# Fitting a minibinder to a DUF2493 domain

A protein surface that mixes greasy side chains with positive charges poses an awkward chemical problem: a binder must cover the hydrocarbon without stranding the charges away from water. The site on this DUF2493 domain-containing protein, from a Nitrospiraceae bacterium, was such a surface, built from a helix and neighboring strands and loops. Every structure and binding outcome here was computed, and none was measured.

Target sequence: MMWYLVSGSRDFPDESLVRETIRRVVQSTDTLLHGGARGVDTWCAEEAKQCGATVLHRPARWETYGRSAGMQRNTDMLKEVVEQADPYHVFLFWDGQSRGTAHMLLMVRKRKLPHTLILPE

Starting binder, 68 residues: MLKLLNHVSEDDEYLFIFKRDGKQIFFFFNSKTGDYSVMNESGHSPKVSDEDIEEMMKIAKEVVKKMQ

Co-folded model of the target and the binder:
Amino acid sequence: MMWYLVSGSRDFPDESLVRETIRRVVQSTDTLLHGGARGVDTWCAEEAKQCGATVLHRPARWETYGRSAGMQRNTDMLKEVVEQADPYHVFLFWDGQSRGTAHMLLMVRKRKLPHTLILPE
Amino acid sequence: MLKLLNHVSEDDEYLFIFKRDGKQIFFFFNSKTGDYSVMNESGHSPKVSDEDIEEMMKIAKEVVKKMQ
């Protein structure tokens, strides 16, 4: 029973890489946590549902936080998985440019959390 | 040659995104301790020249100074 937190660039260019990664690791007894963004989040959620896993969606609260809502949602998801899951793993699908995924990478590295960074080939 | 594309920060931790010769170099910098590390597009430590490290460090310190 593993929790997977996924985050990634909206314009991550390799959909098949994302889907294959998730399909390879997610089992029906697992939970996948995502922020609901287009691209990576959506692809991961679809693959996890096909595996029969539990999928949890945490949308950004734009009304409350405005422009910082994406970062706040990411911070909140990270806190949730750290506090509530054992074991867990963070997958970051980063195009090497987007600020949101870069910030998530910085947070997981600072806190030395278990993670895998995936860049396009 | 070496071009700063963007950066993000959280407290004293910074990640600078550089580009050289079509390849990305990621520079992690702690503004409190001065510690740094470098990561390439494959997620590993690249071979970078001392000159590149000095330039990235110089740029990082200037950005930190502007943000304070």

The binder presented a β-sheet to the site. Each design added mutations to the running best and was compared with it. Mutations were always in the binder, and residues numbered above 68 belong to the target.

## The central strands and their flanks

The first design combined N6D, E13M and L15G. Binder N6 had hydrogen-bonded to target R99, E13 had rested against L106 and K110, and L15 against A102. In predicted binding, the advantage went to the starting design by a wide margin. No reliable pose emerged. Glycine removes the side chain and is a poor strand former, so L15G was a plausible cause, though it was not tested alone.

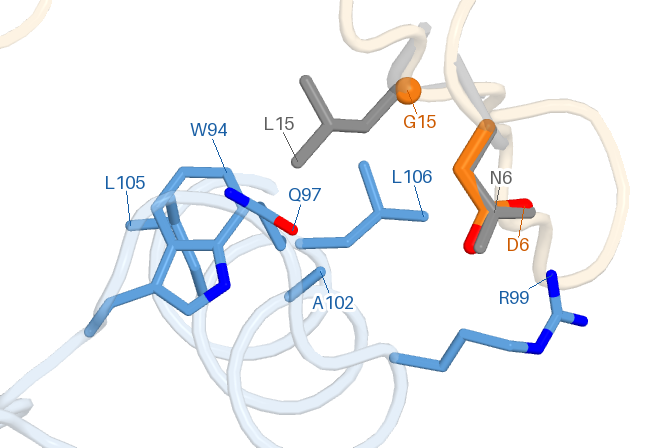
N6D and L15G laid onto the earlier pose near target W94, R99 and A102, with old side chains gray, new ones orange and target residues blue. Here and below, any dashes link polar atoms that lie close in one sampled model; some don't hold up in repeat predictions, and the text doesn't count them.

Next, E13M was paired with L15F, replacing the same contacts with target L106, K110 and A102. The pair seemed to diminish predicted affinity sharply, and the binder again found no convincing placement. Phenylalanine may have been too bulky opposite A102, but E13M, common to both designs, was equally suspect.

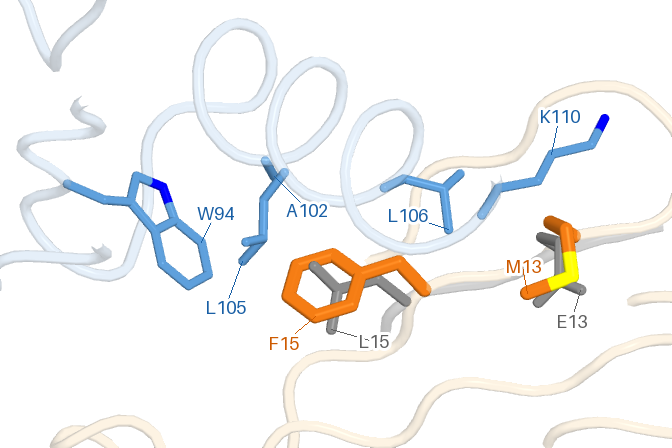
L15F and E13M near target W94, A102, L106 and K110.

D11E lengthened an acid that formed a salt bridge with target K110, while F26M replaced a ring lying on W94, G96 and L119. The variant was predicted to associate far less readily than the running best, and its pose was uncertain. A flat ring can cover a glycine's exposed backbone, which flexible methionine may have done poorly.

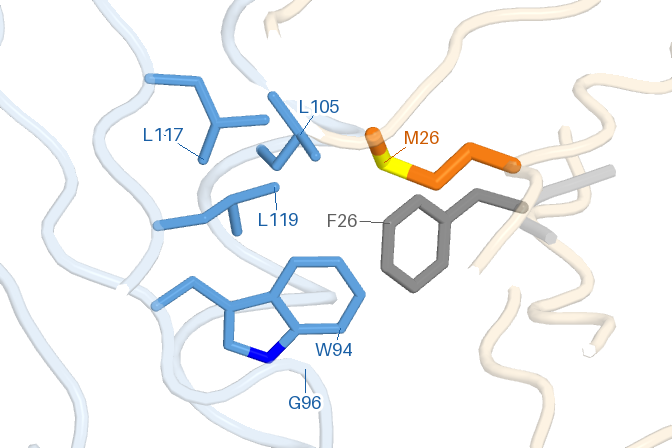
F26M near target W94, G96, L117 and L119.

E10D, Q24R and S42K came together. Binder E10 had hydrogen-bonded to target H103, whereas Q24 only grazed the D95–Q97 loop and S42 grazed L119. Against the running best, the predicted advantage went to the variant, and all three mutations were carried forward. D10 kept the bond to H103, and K42 remained peripheral. R24 lay on G96 and hydrogen-bonded to the backbone of D95 and G96. Arginine's reach and hydrogen-bond donors suit exposed carbonyls, a likely but unproven source of the gain.

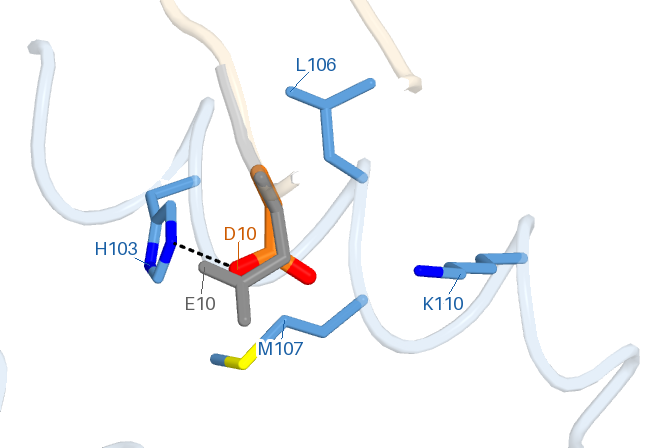
E10D near target H103, L106 and K110.

D10S and F26I then altered the partner of target H103 and the ring over W94 and G96. They seemed to reduce modelled affinity greatly. S10 lost the hydrogen bond, I26 held only W94, and binder V8 and F28 came away from L106. Serine was probably too short and isoleucine too narrow to replace what was removed.

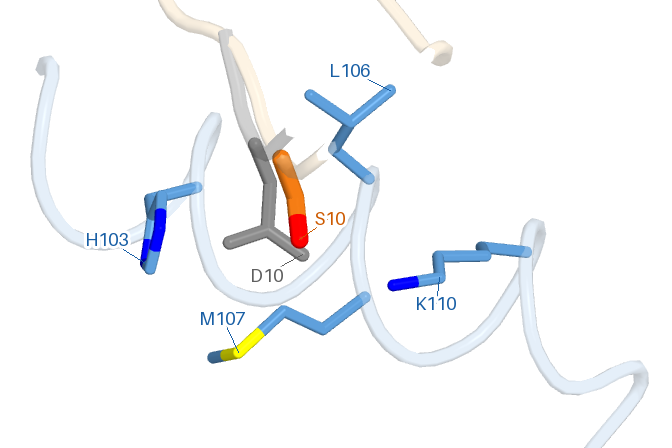
D10S near target H103, L106 and K110.

## The edge facing R99 and K110

D12E and Y14F changed residues that only brushed target K110 and L106, respectively. The variant was predicted to associate about as readily as the running best, which was retained. Both E12 and D10 formed salt bridges with K110, while F14 stayed marginal. Exposed ion pairs compete with water, which may explain why these brought no clear gain.

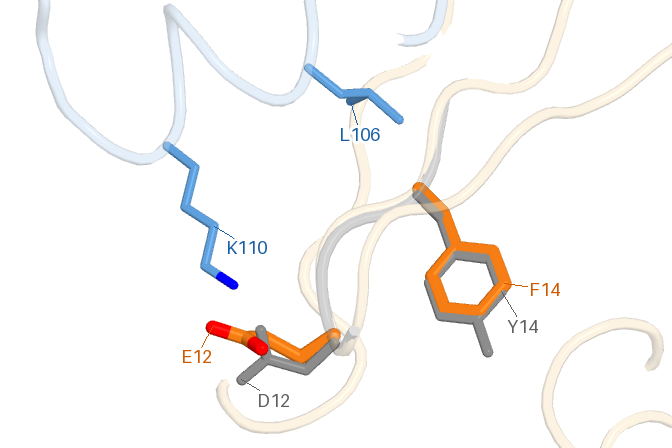
D12E and Y14F near target L106 and K110.

N6D returned, now with E13S. Binder N6 had hydrogen-bonded to target R99, and E13 had leaned on K110. The comparison of predicted binding favored the variant, which became the running best. D6 made a salt bridge with R99, S13 settled against L106, and D10 paired with K110, although the backbone bond from H7 to R99 disappeared. Aspartate offered R99 a complementary charge, and the smaller serine may have cleared the way to K110. N6D alone was therefore unlikely to explain the first design's result.

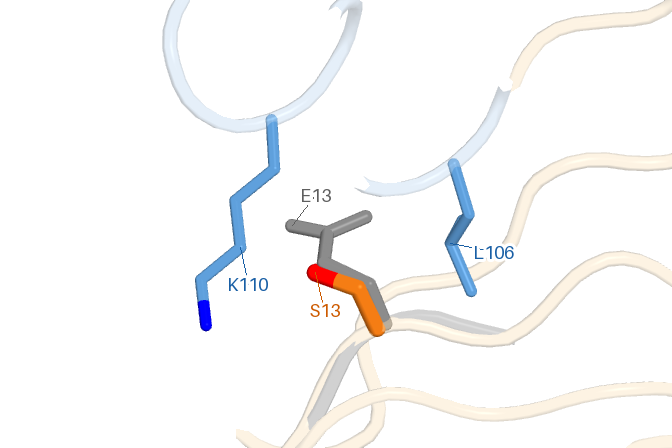
E13S near target L106 and K110.

D10M, S13N and M39T replaced the acid linking target H103 and K110, the serine on L106, and a methionine on L117. Together they seemed to cut predicted affinity severely, leaving no dependable pose. Methionine could not replace the acid's polar bonds, and threonine has less hydrophobic reach than methionine, so several losses may have added up.

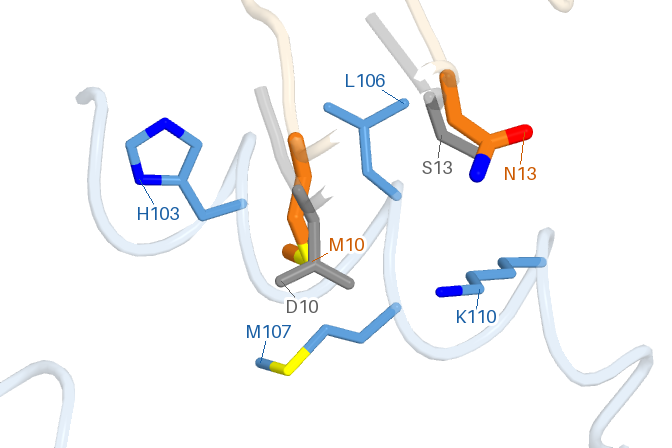
D10M and S13N near target H103, L106 and K110.

R24E reversed the charge of the residue bound to the backbone of target D95 and lying on G96, and K42H changed one at the fringe of L119. The variant was expected to associate much less readily than the running best. Its position could not be established. Glutamate cannot donate hydrogen bonds to carbonyls and could be repelled by D95, making R24E the likelier cause.

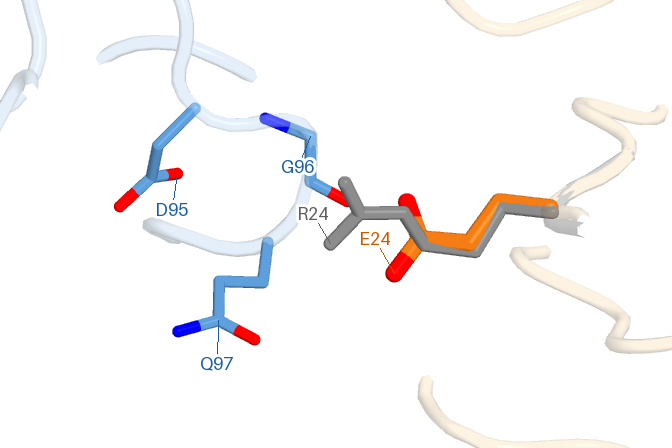
R24E laid onto the earlier pose near target D95, G96 and Q97.

D6E, D10N and G43H changed the acid on target R99, the acid on H103 and K110, and a glycine grazing L119. In predicted binding, the running best held a large advantage. E6 kept its salt bridge and H43 made no stable contact, but N10 lost both polar links, even as binder D12 took up K110. Since asparagine is nearly aspartate's size, the result suggested that charge mattered at position 10, though the other mutations clouded the comparison.

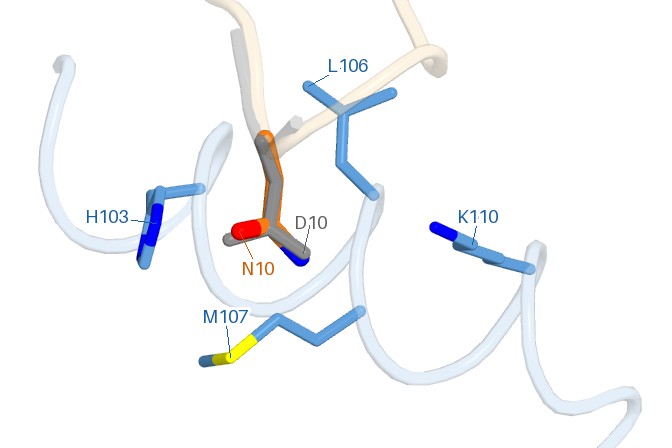
D10N near target H103, M107 and K110.

## Strands 1 and 2 along the target helix

L15M and K42I replaced the leucine on target A102 and the lysine near L119. They seemed to diminish predicted affinity. M15 spread across W94, A102 and L105, while I42 had no lasting contact. Elsewhere, binder M39 gained L105 and R109, but F26 left G96 and S37 lost its bond to R109. The longer side chain may have displaced the sheet, trading away more useful contacts than it gained.

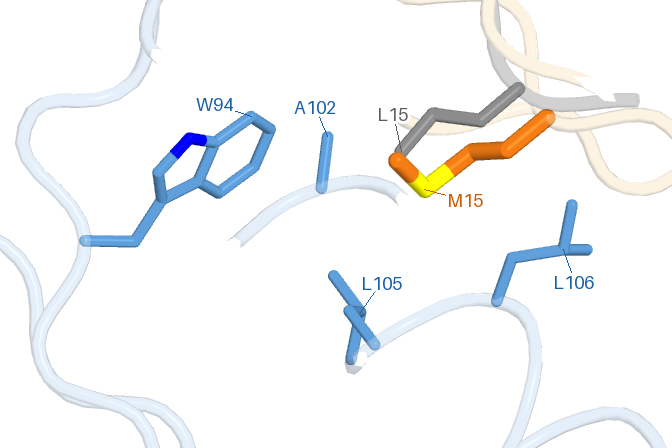
L15M near target W94, A102 and L105.

D6E was tried with H7W, where D6 had been paired with target R99 and H7 had hardly reached it. This variant was modelled to associate less readily than the running best. E6 kept the salt bridge and W7 bonded to R99 through its backbone, but D10 lost its hydrogen bond to H103. Adjusting one end of strand 1 may have disturbed the other.

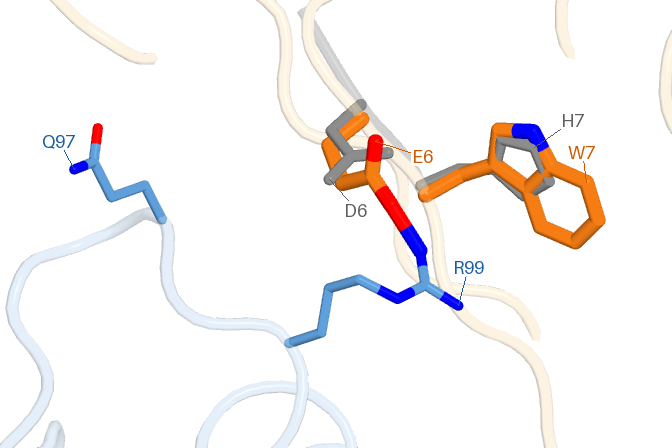
D6E and H7W near target Q97 and R99.

V8I, S9N and S13K followed. Binder V8 had sat on target R99 and A102, S9 had skimmed H103 and L106, and S13 had touched L106. The predicted advantage lay heavily with the running best. I8 shifted from A102 to H103, N9 stayed marginal, and D10 lost its bond to H103. K13 lay against K110, so like charges and crowding were both plausible penalties.

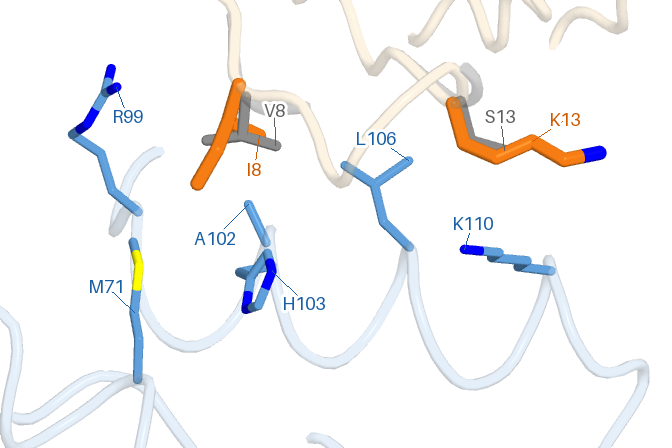
V8I and S13K near target R99, A102, H103 and K110.

L15A shortened the leucine on target A102, and N40D charged a residue at the margin of L119. The pair appeared to lower computed affinity. A15 touched L106 instead, D40 made no steady contact, and the salt bridge from D10 to K110 was lost. With both smaller and larger replacements faring worse, leucine seemed to fit this space best, although each replacement had come with other mutations.

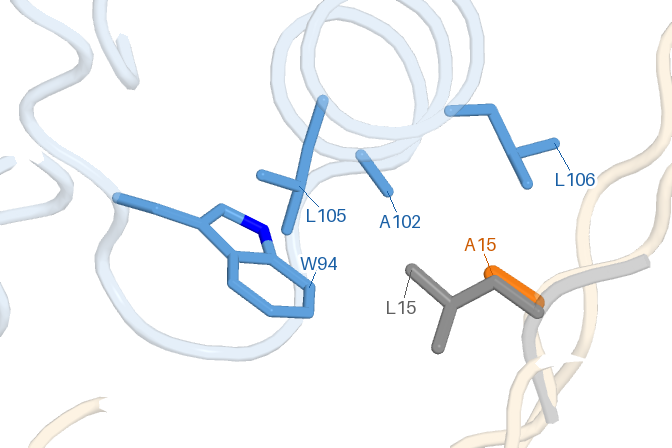
L15A near target W94, A102 and L106.

## Strands 3 and 4 and the nearby loop

Y36W changed a residue with no steady target contact, and S37T changed the hydrogen-bond partner of target R109. The variant was predicted to associate less readily than the running best. T37 kept the bond and W36 stayed off the target, so the contacts did not explain the decline.

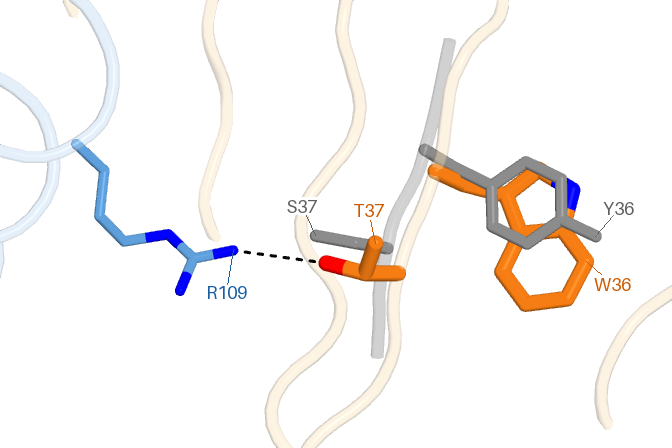
S37T and Y36W near target R109.

H7D and E41K altered residues that only skirted target R99 and L119, respectively. On predicted binding, the running best came out ahead. D7 made a backbone bond to R99 and K41 packed against L119, but D10 lost K110 and R24 lifted off G96. These peripheral gains apparently did not repay the losses.

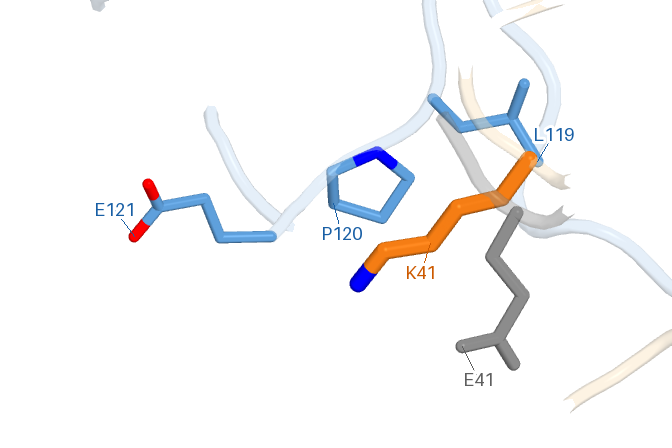
E41K near target L119, P120 and E121.

S9V and F28D replaced a serine barely reaching target H103 and L106, and a ring packed against L105 and R109. They seemed to weaken predicted affinity drastically. The binder adopted a different pose, with D28 touching L106 and pairing with K110, and V9 near target S68 and M71. Burying a carboxylate against leucine is costly, which probably disfavored the original arrangement.

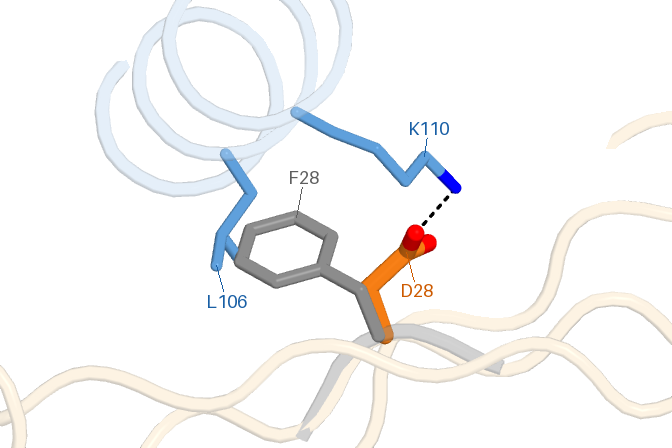
F28D near target L106 and K110, with the old binder laid onto the new pose.

E41N and D52A removed two acids, one grazing target L119 and one in the binder's helix, away from the interface. The variant was predicted to associate more readily than the running best, and both mutations were kept. N41 still only grazed L119 and A52 made no steady contact, though R24 now also rested on Q97. The mutated residues' own contacts did not explain the gain, so the effect may have been indirect.

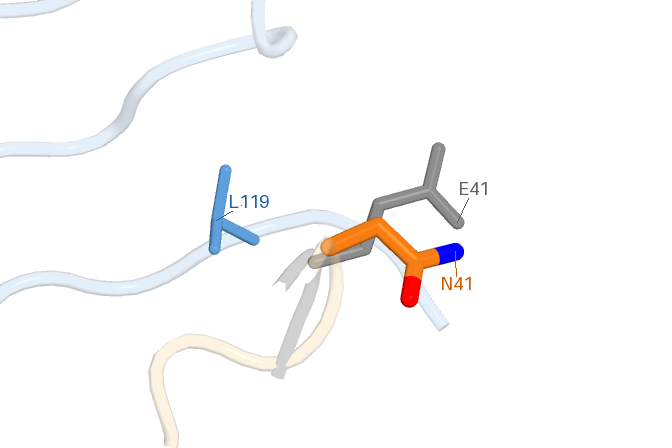
E41N near target L119.

L15K and S37L replaced the leucine now lying on target W94 and A102, and the serine bonded to R109. In predicted binding, the running best won by a wide margin. The variant had no trustworthy pose. It put a charge into a hydrophobic patch and removed a hydroxyl from beside an arginine, and either could have been responsible.

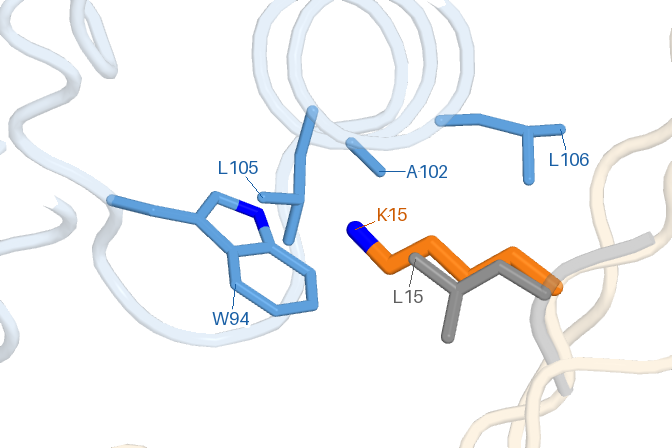
L15K laid onto the earlier pose near target W94, A102 and L105.

## What the target wants from a binder

The best design overall carried N6D, E10D, E13S, Q24R, E41N, S42K and D52A. It was predicted to bind far better than the start, with a confidently modelled interface.

Final binder: MLKLLDHVSDDDSYLFIFKRDGKRIFFFFNSKTGDYSVMNNKGHSPKVSDEAIEEMMKIAKEVVKKMQ

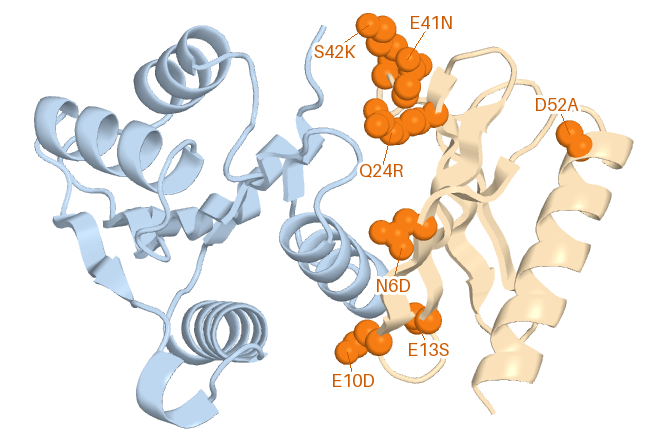
The final complex, with the target pale blue, the binder pale orange and side chains that differ from the start shown as orange spheres.

The predictions favored a closely fitted hydrophobic center: binder V8 on target R99 and A102, L15 on W94 and A102, I17 on W94 and Q97, and M39 on L117. Aromatic rings suited position 26, over W94 and G96, and position 28, against L105 and R109.

Around that center, they favored short acids, with D6 facing target R99 and D10 joining H103 and K110. Small serines suited position 13, beside L106, and position 37, bonded to R109. A long hydrogen-bond donor, R24, suited the G96–Q97 loop.

Most mutations were tested in groups, so these preferences remained inferences. The predictions argued against resizing L15, putting charge at 15 or 28, removing the ring at 26, neutralizing D10, or placing an acid at 24. Extra contacts at the rim were generally not favored when they came at the expense of D10's hold on H103 and K110.